# Mutational analysis of a minibinder designed against L-rhamnose mutarotase

The target was L-rhamnose mutarotase from Christensenella, or possibly one domain of it. The binding site lay mainly on its β-strands, where exposed backbone and hydrophobic side chains were accompanied by several charged residues.

Target sequence: MAKKRYMMVNELKPEHVEDYKRLHKTCMETKFNGQPQAMWDSGATETLVYIYKNFSIVYIETELELDEVFERLGKTHSNEIWQEEANPWFAVPTTFDGAQEAQYLEKIFDSTQMMNGEFNEF

Starting 69-residue minibinder: QGPIVLNSSLPALEGMTAEELKEKAEEVTQAAIKIAKQELGFDLEFDVDIEVVEDENGNLVAHMHVVEQ

The binder's first strand paired with the target backbone at Arg5 and Met7. Its first helix covered target Met7, Val9, Leu48, Tyr50, Tyr52, Phe55, Ile57 and Tyr59, and formed salt bridges to Glu11 and Lys53.

All structures and binding outcomes were computed predictions, and none was checked by experiment. Each mutant was made from, and compared with, the best design so far, termed the incumbent. Mutations always refer to the binder.

## 1. Leu10Arg

Leu10Arg, in the first strand, was strongly disfavored by the calculation. Leucine had rested against target Phe55, whereas the mutant could not be placed reliably on the target. A long, charged side chain probably suited this aromatic surface poorly. The starting design remained the incumbent.

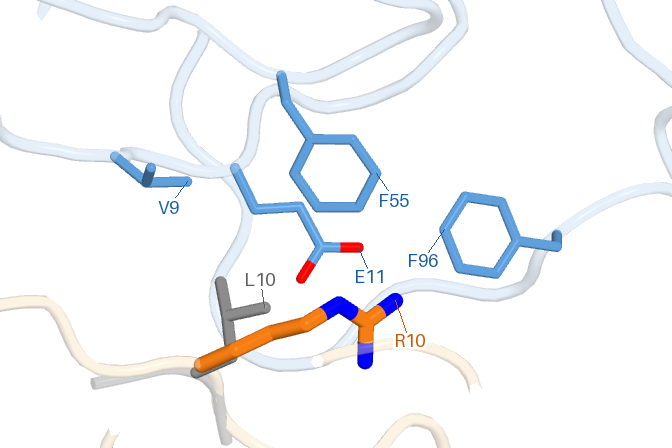
Leu10Arg overlaid on the earlier pose, with the old side chain gray, the new one orange, and target Val9, Glu11, Phe55 and Phe96 blue. These views use one predicted model apiece and draw its polar contacts as dashes; some don't hold up in repeat predictions, and the text doesn't count them.

## 2. Glu27Leu

Predicted binding was much weaker with Glu27Leu, in the first helix, and the mutation was dropped. Glutamate had lain against target Tyr52, hydrogen-bonded to it and formed a salt bridge with target Lys53. Leucine, which can make neither polar interaction, only grazed both residues, a likely cause of the loss. Binder Leu13 also lost contact with target Pro93.

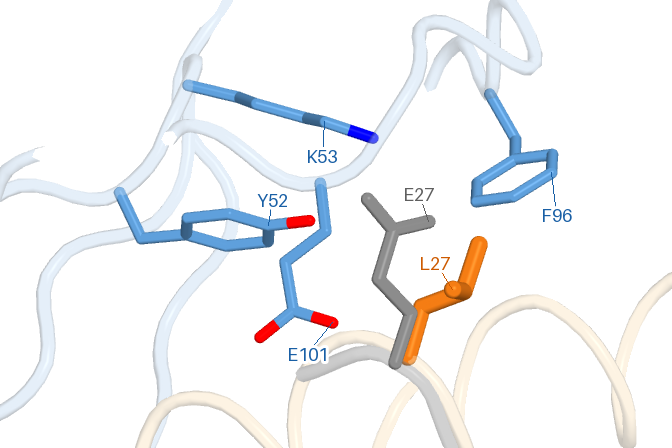
Glu27Leu with target Tyr52, Lys53, Phe96 and Glu101.

## 3. Thr29Val/Phe42His

Thr29Val/Phe42His gave a predicted gain and became the incumbent. Neither position 29, in the first helix, nor position 42, in a loop, touched the target consistently before or after. The first became more hydrophobic and the second more polar, but the contacts did not explain the gain, and neither mutation could be credited alone.

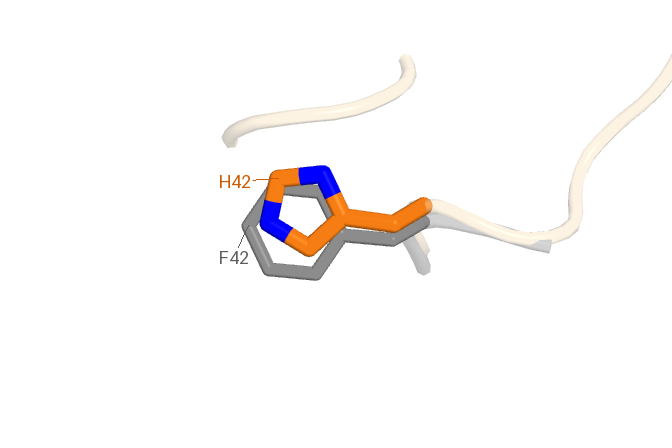
Phe42His, with no target residue close enough to draw.

## 4. Glu54Lys

Glu54Lys, in the second strand, left predicted binding about the same and was not kept. Neither side chain engaged the target, which probably explained why a full charge reversal was tolerated.

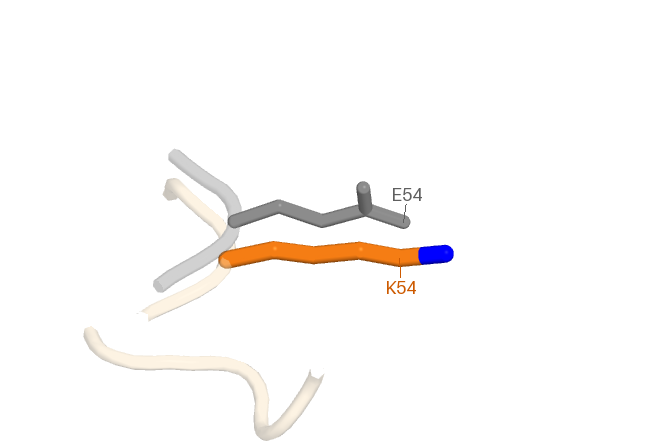
Glu54Lys, with no target residue within drawing range.

## 5. Leu13Pro/Glu27Ala

The Leu13Pro/Glu27Ala mutant was expected to be a much weaker binder and was discarded. Loop residue 13 exchanged a marginal contact with target Glu11 for packing against Thr94, and binder Ala32 gained contact with target Met7. Ala27, however, lost the hydrogen bond to target Tyr52 and the salt bridge to Lys53, only skimming Tyr52 and Glu101. The resemblance to Glu27Leu implicated these lost bonds, although the proline may have contributed.

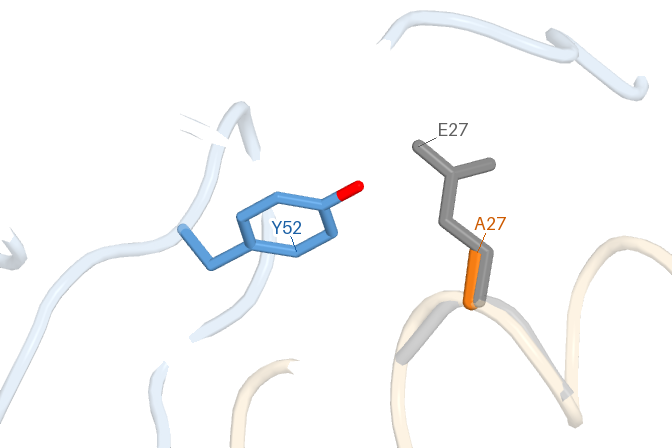
Glu27Ala beside target Tyr52, with the old binder overlaid on the new pose.

## 6. Leu10Met/Glu27Trp

Leu10Met/Glu27Trp produced a large predicted loss and was rejected. No dependable bound arrangement emerged, so the new contacts were unknown. Methionine replaced the leucine adjoining target Phe55, while a bulky, uncharged ring replaced the carboxylate serving target Tyr52 and Lys53. The latter change was a plausible cause, but the two effects were not separated.

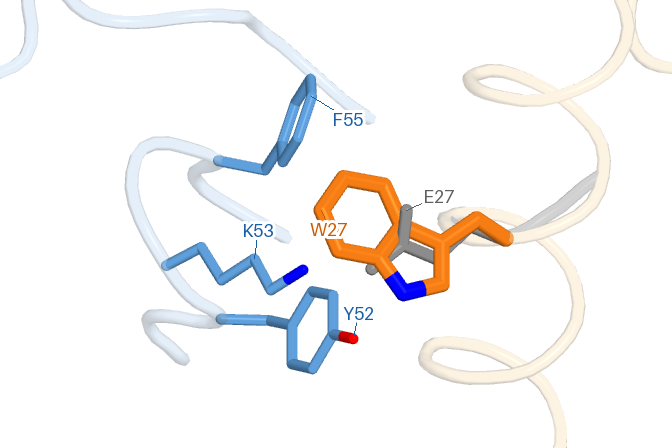
Glu27Trp overlaid on the earlier pose, with target Tyr52, Lys53 and Phe55.

## 7. Glu23Ala

The calculation was essentially indifferent to Glu23Ala, and the incumbent stood. Although it shared the first helix with Glu27, residue 23 made no lasting target contact as glutamate or alanine. The value of an acidic residue on this helix apparently depended on having a partner across the interface.

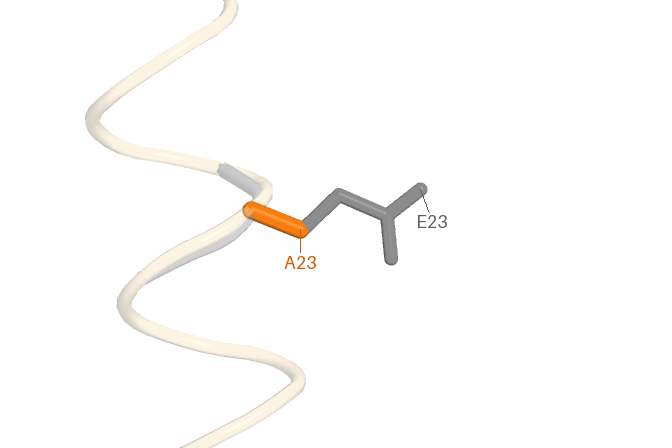
Glu23Ala, with the old binder overlaid on the new pose and no target residue nearby.

## 8. Ile35Thr/Ala36Gly

Ile35Thr/Ala36Gly, in the first helix, was predicted to destabilize the complex severely and was not adopted. Isoleucine had spanned target Met7, Tyr50 and Ile57. The smaller, more polar threonine kept the first two contacts but lost Ile57, and the binder shifted on the target. Residue 36 only brushed target Met7 in either form. Poorer hydrophobic filling, a helix loosened by glycine, or both could have been responsible.

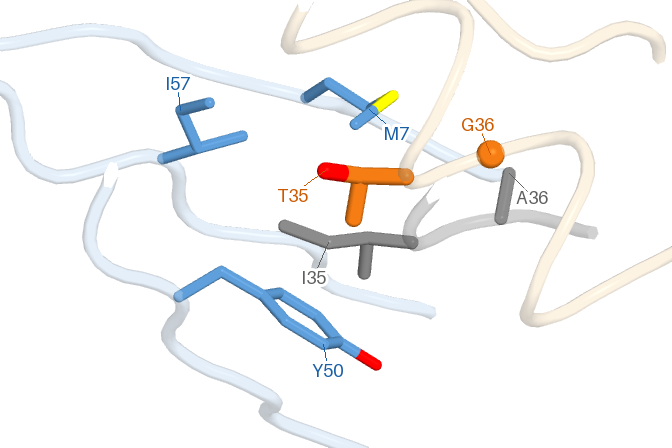
Ile35Thr/Ala36Gly with target Met7, Tyr50 and Ile57.

## 9. Val5Glu/Ser8Ile

With Val5Glu/Ser8Ile, both in the first strand, predicted binding was far weaker, so the incumbent was retained. Val5 had formed backbone hydrogen bonds with target Arg5 and Met7, whereas Glu5 held no stable contact. Ile8 replaced serine's hydrogen bond to the target Val9 backbone with nonpolar contact. The binder moved, separating its Ile4 from target Met7 and breaking its Glu68 salt bridge to target Arg5. Glutamate favors strands less than valine does, and isoleucine lacks a hydroxyl, so either could have upset the pairing.

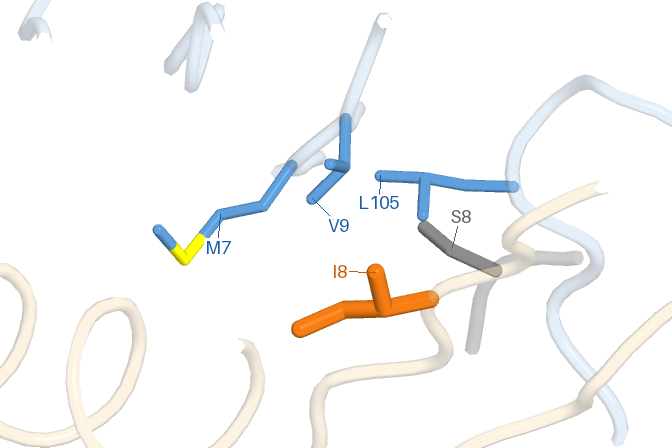
Ser8Ile with target Met7, Val9 and Leu105, the old binder overlaid on the new pose.

## 10. Leu40Gly

Leu40Gly, near the end of the first helix, was favored by the calculation and joined Thr29Val/Phe42His in the incumbent. Leucine had contacted target Tyr59, while glycine only lightly touched Arg5. Binder Ile4 now reached Tyr59, although binder Glu39 lost its packing against target Tyr50. Removing the side chain may have let Ile4 settle against the aromatic ring, or glycine may have eased the turn out of the helix.

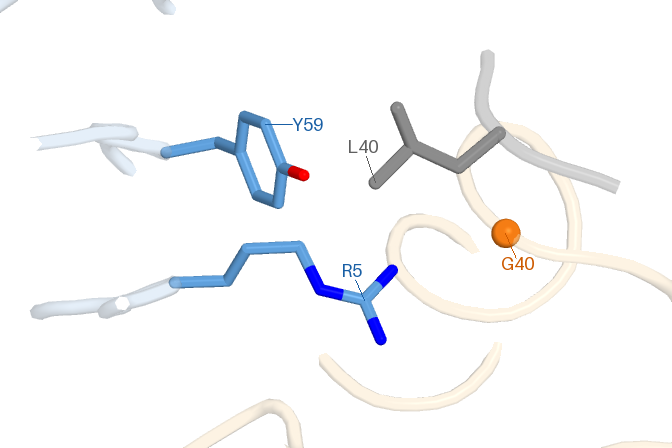
Leu40Gly with target Arg5 and Tyr59.

## 11. Glu54Lys

Glu54Lys, now made in the Gly40 background, brought no appreciable predicted change and was left out. As in mutant 4, this second-strand position had no persistent target partner with either charge.

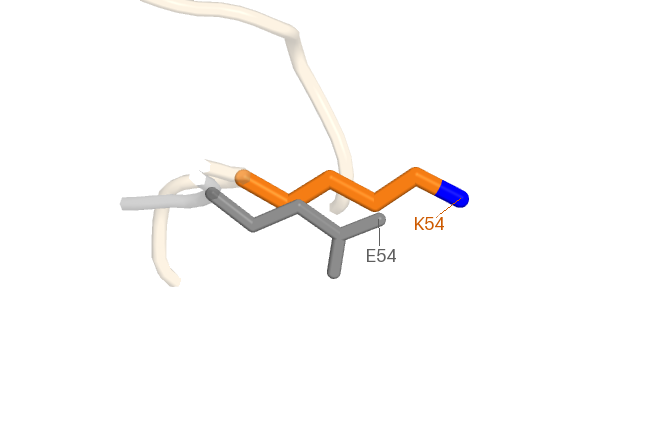
Glu54Lys, with no target residue near enough to show.

## 12. Glu23Ala/Glu54Lys

The Glu23Ala/Glu54Lys mutant was expected to bind about as well as the incumbent, which stayed in place. Both the helix and strand positions remained free of steady target contact. Together the mutations made the binder less negative, suggesting that charge at these sites mattered little.

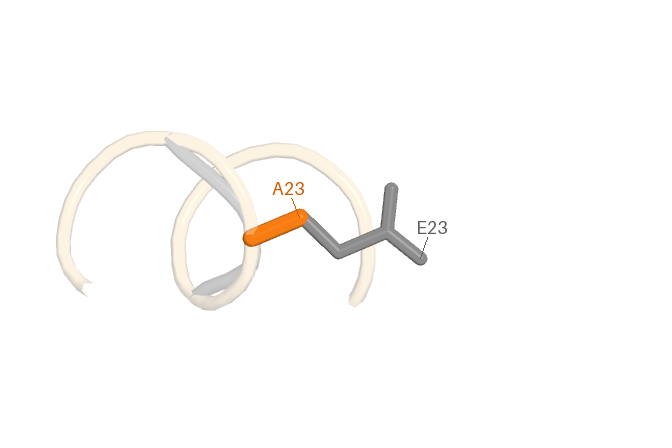
Glu23Ala, with the old binder overlaid on the new pose and no target residue in range.

## 13. Gln1Met/Lys24Arg

Gln1Met/Lys24Arg was disfavored by the calculation and set aside. The N-terminal glutamine had hydrogen-bonded to target Lys3 while lying against Lys3 and Arg5. Methionine kept that packing and reached target Glu61, but lost the hydrogen bond. In the first helix, Arg24 preserved lysine's salt bridge to target Glu11 and its contact with Phe55. The missing hydrogen bond offered one explanation, though a cost from the larger arginine could not be excluded.

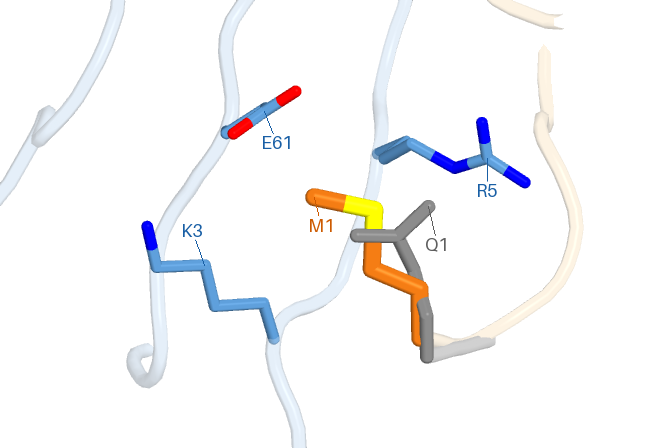
Gln1Met with target Lys3, Arg5 and Glu61, the old binder overlaid on the new pose.

## 14. Gln1Tyr/Ala32Trp

For Gln1Tyr/Ala32Trp, the predicted loss was large, and neither mutation was kept. The complex could not be modelled with confidence. Ala32, in the first helix, had sat just within reach of target Met7 and Ile57, so tryptophan may have been too large for the gap. Tyrosine also replaced the glutamine that bonded to target Lys3, leaving the cause unresolved.

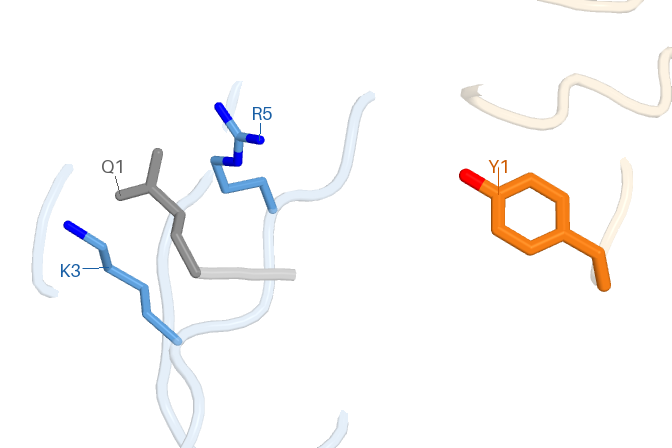
Gln1Tyr overlaid on the earlier pose, with target Lys3 and Arg5.

## 15. Glu56Lys

Glu56Lys was predicted neither to stabilize nor to destabilize the complex appreciably and was not carried forward. This loop residue made no sustained target contact before or after, consistent with its tolerance of the opposite charge.

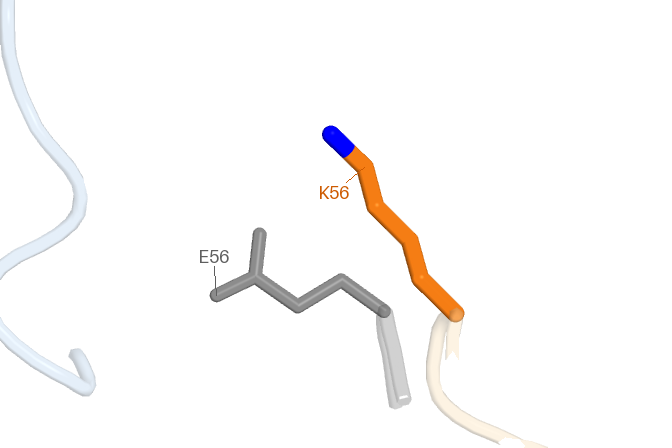
Glu56Lys, with the old binder overlaid on the new pose and no target residue close by.

## 16. Pro11Val/Glu27Ser

Pro11Val/Glu27Ser weakened predicted binding, and the incumbent was unchanged. In the first strand, valine lost proline's faint contact with target Glu11. Ser27 still hydrogen-bonded to target Tyr52 but gave up the packing against it and the salt bridge to Lys53. The surviving bond may explain why the loss was milder than in the other Glu27 mutants, although backgrounds and accompanying mutations differed.

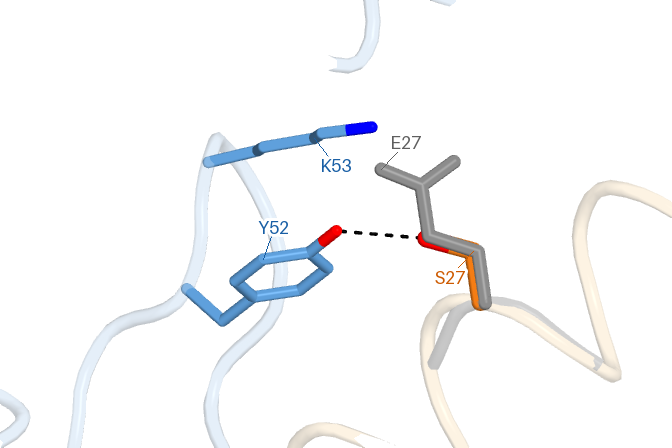
Glu27Ser with target Tyr52 and Lys53, the old binder overlaid on the new pose.

## 17. Ala36Lys/Asn59Gln

Ala36Lys/Asn59Gln was heavily disfavored by the calculation and was discarded. No trustworthy placement was obtained. Ala36, in the first helix, had been in marginal contact with target Met7, whereas Asn59, in the third strand, had no regular target partner. A long, charged lysine beside a hydrophobic surface seemed the likelier cause, but it was not tested alone.

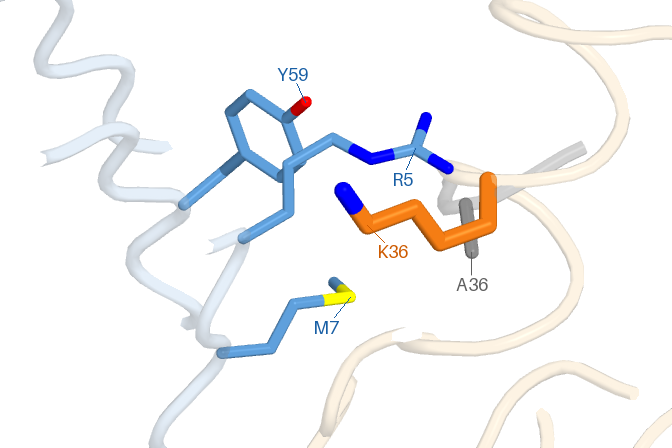
Ala36Lys overlaid on the earlier pose, with target Arg5, Met7 and Tyr59.

## Resulting design and interface preferences

The best design was mutant 10, carrying Thr29Val/Leu40Gly/Phe42His. It was expected to be a much stronger binder than the starting design, and its interface was predicted with confidence.

Final sequence: QGPIVLNSSLPALEGMTAEELKEKAEEVVQAAIKIAKQEGGHDLEFDVDIEVVEDENGNLVAHMHVVEQ

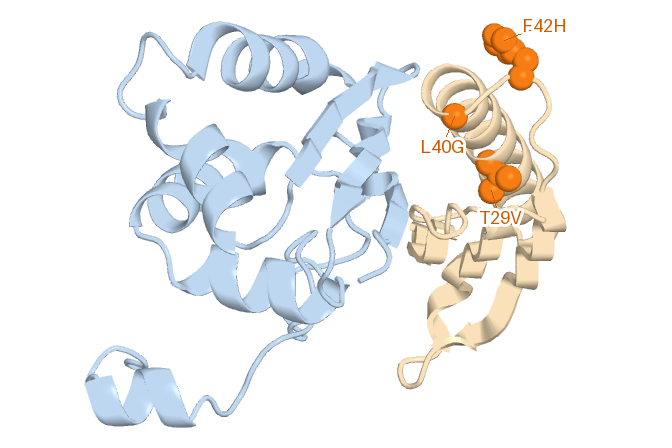
The whole final complex, with the target pale blue, the binder pale orange and side chains that differ from the start as orange spheres.

The predictions favored a binder that paired its N-terminal segment with the target backbone, through binder Gly2 at target Lys3, Val5 at Arg5 and Met7, and a small hydroxyl-bearing Ser8 at Val9. Hydrophobic side chains accompanied this pairing, with binder Ile4 against target Met7 and Tyr59, Leu6 against Met7, and Leu10 against Phe55. On the helix, binder Val28 covered target Val9 and Phe55, Ala31 met Tyr52, and Ile35 spanned Met7, Tyr50 and Ile57.

The clearest polar preference was for binder Glu27, which engaged both target Tyr52 and Lys53; every mutant replacing it was disfavored. Further polar links joined binder Gln1, Lys24, Glu39 and Glu68 to target Lys3, Glu11, Tyr50 and Arg5, respectively. Glycine was preferred to leucine at binder position 40, and Val29 with His42 was favored as a pair, while the charge changes at 23, 54 and 56 made little difference.

The predictions argued against arginine at binder position 10 and against losing the carboxylate at 27. On the less certain evidence of double mutants, they also discouraged disturbing the paired strand, making position 35 smaller and more polar, or replacing the alanines at 32 and 36 with large side chains.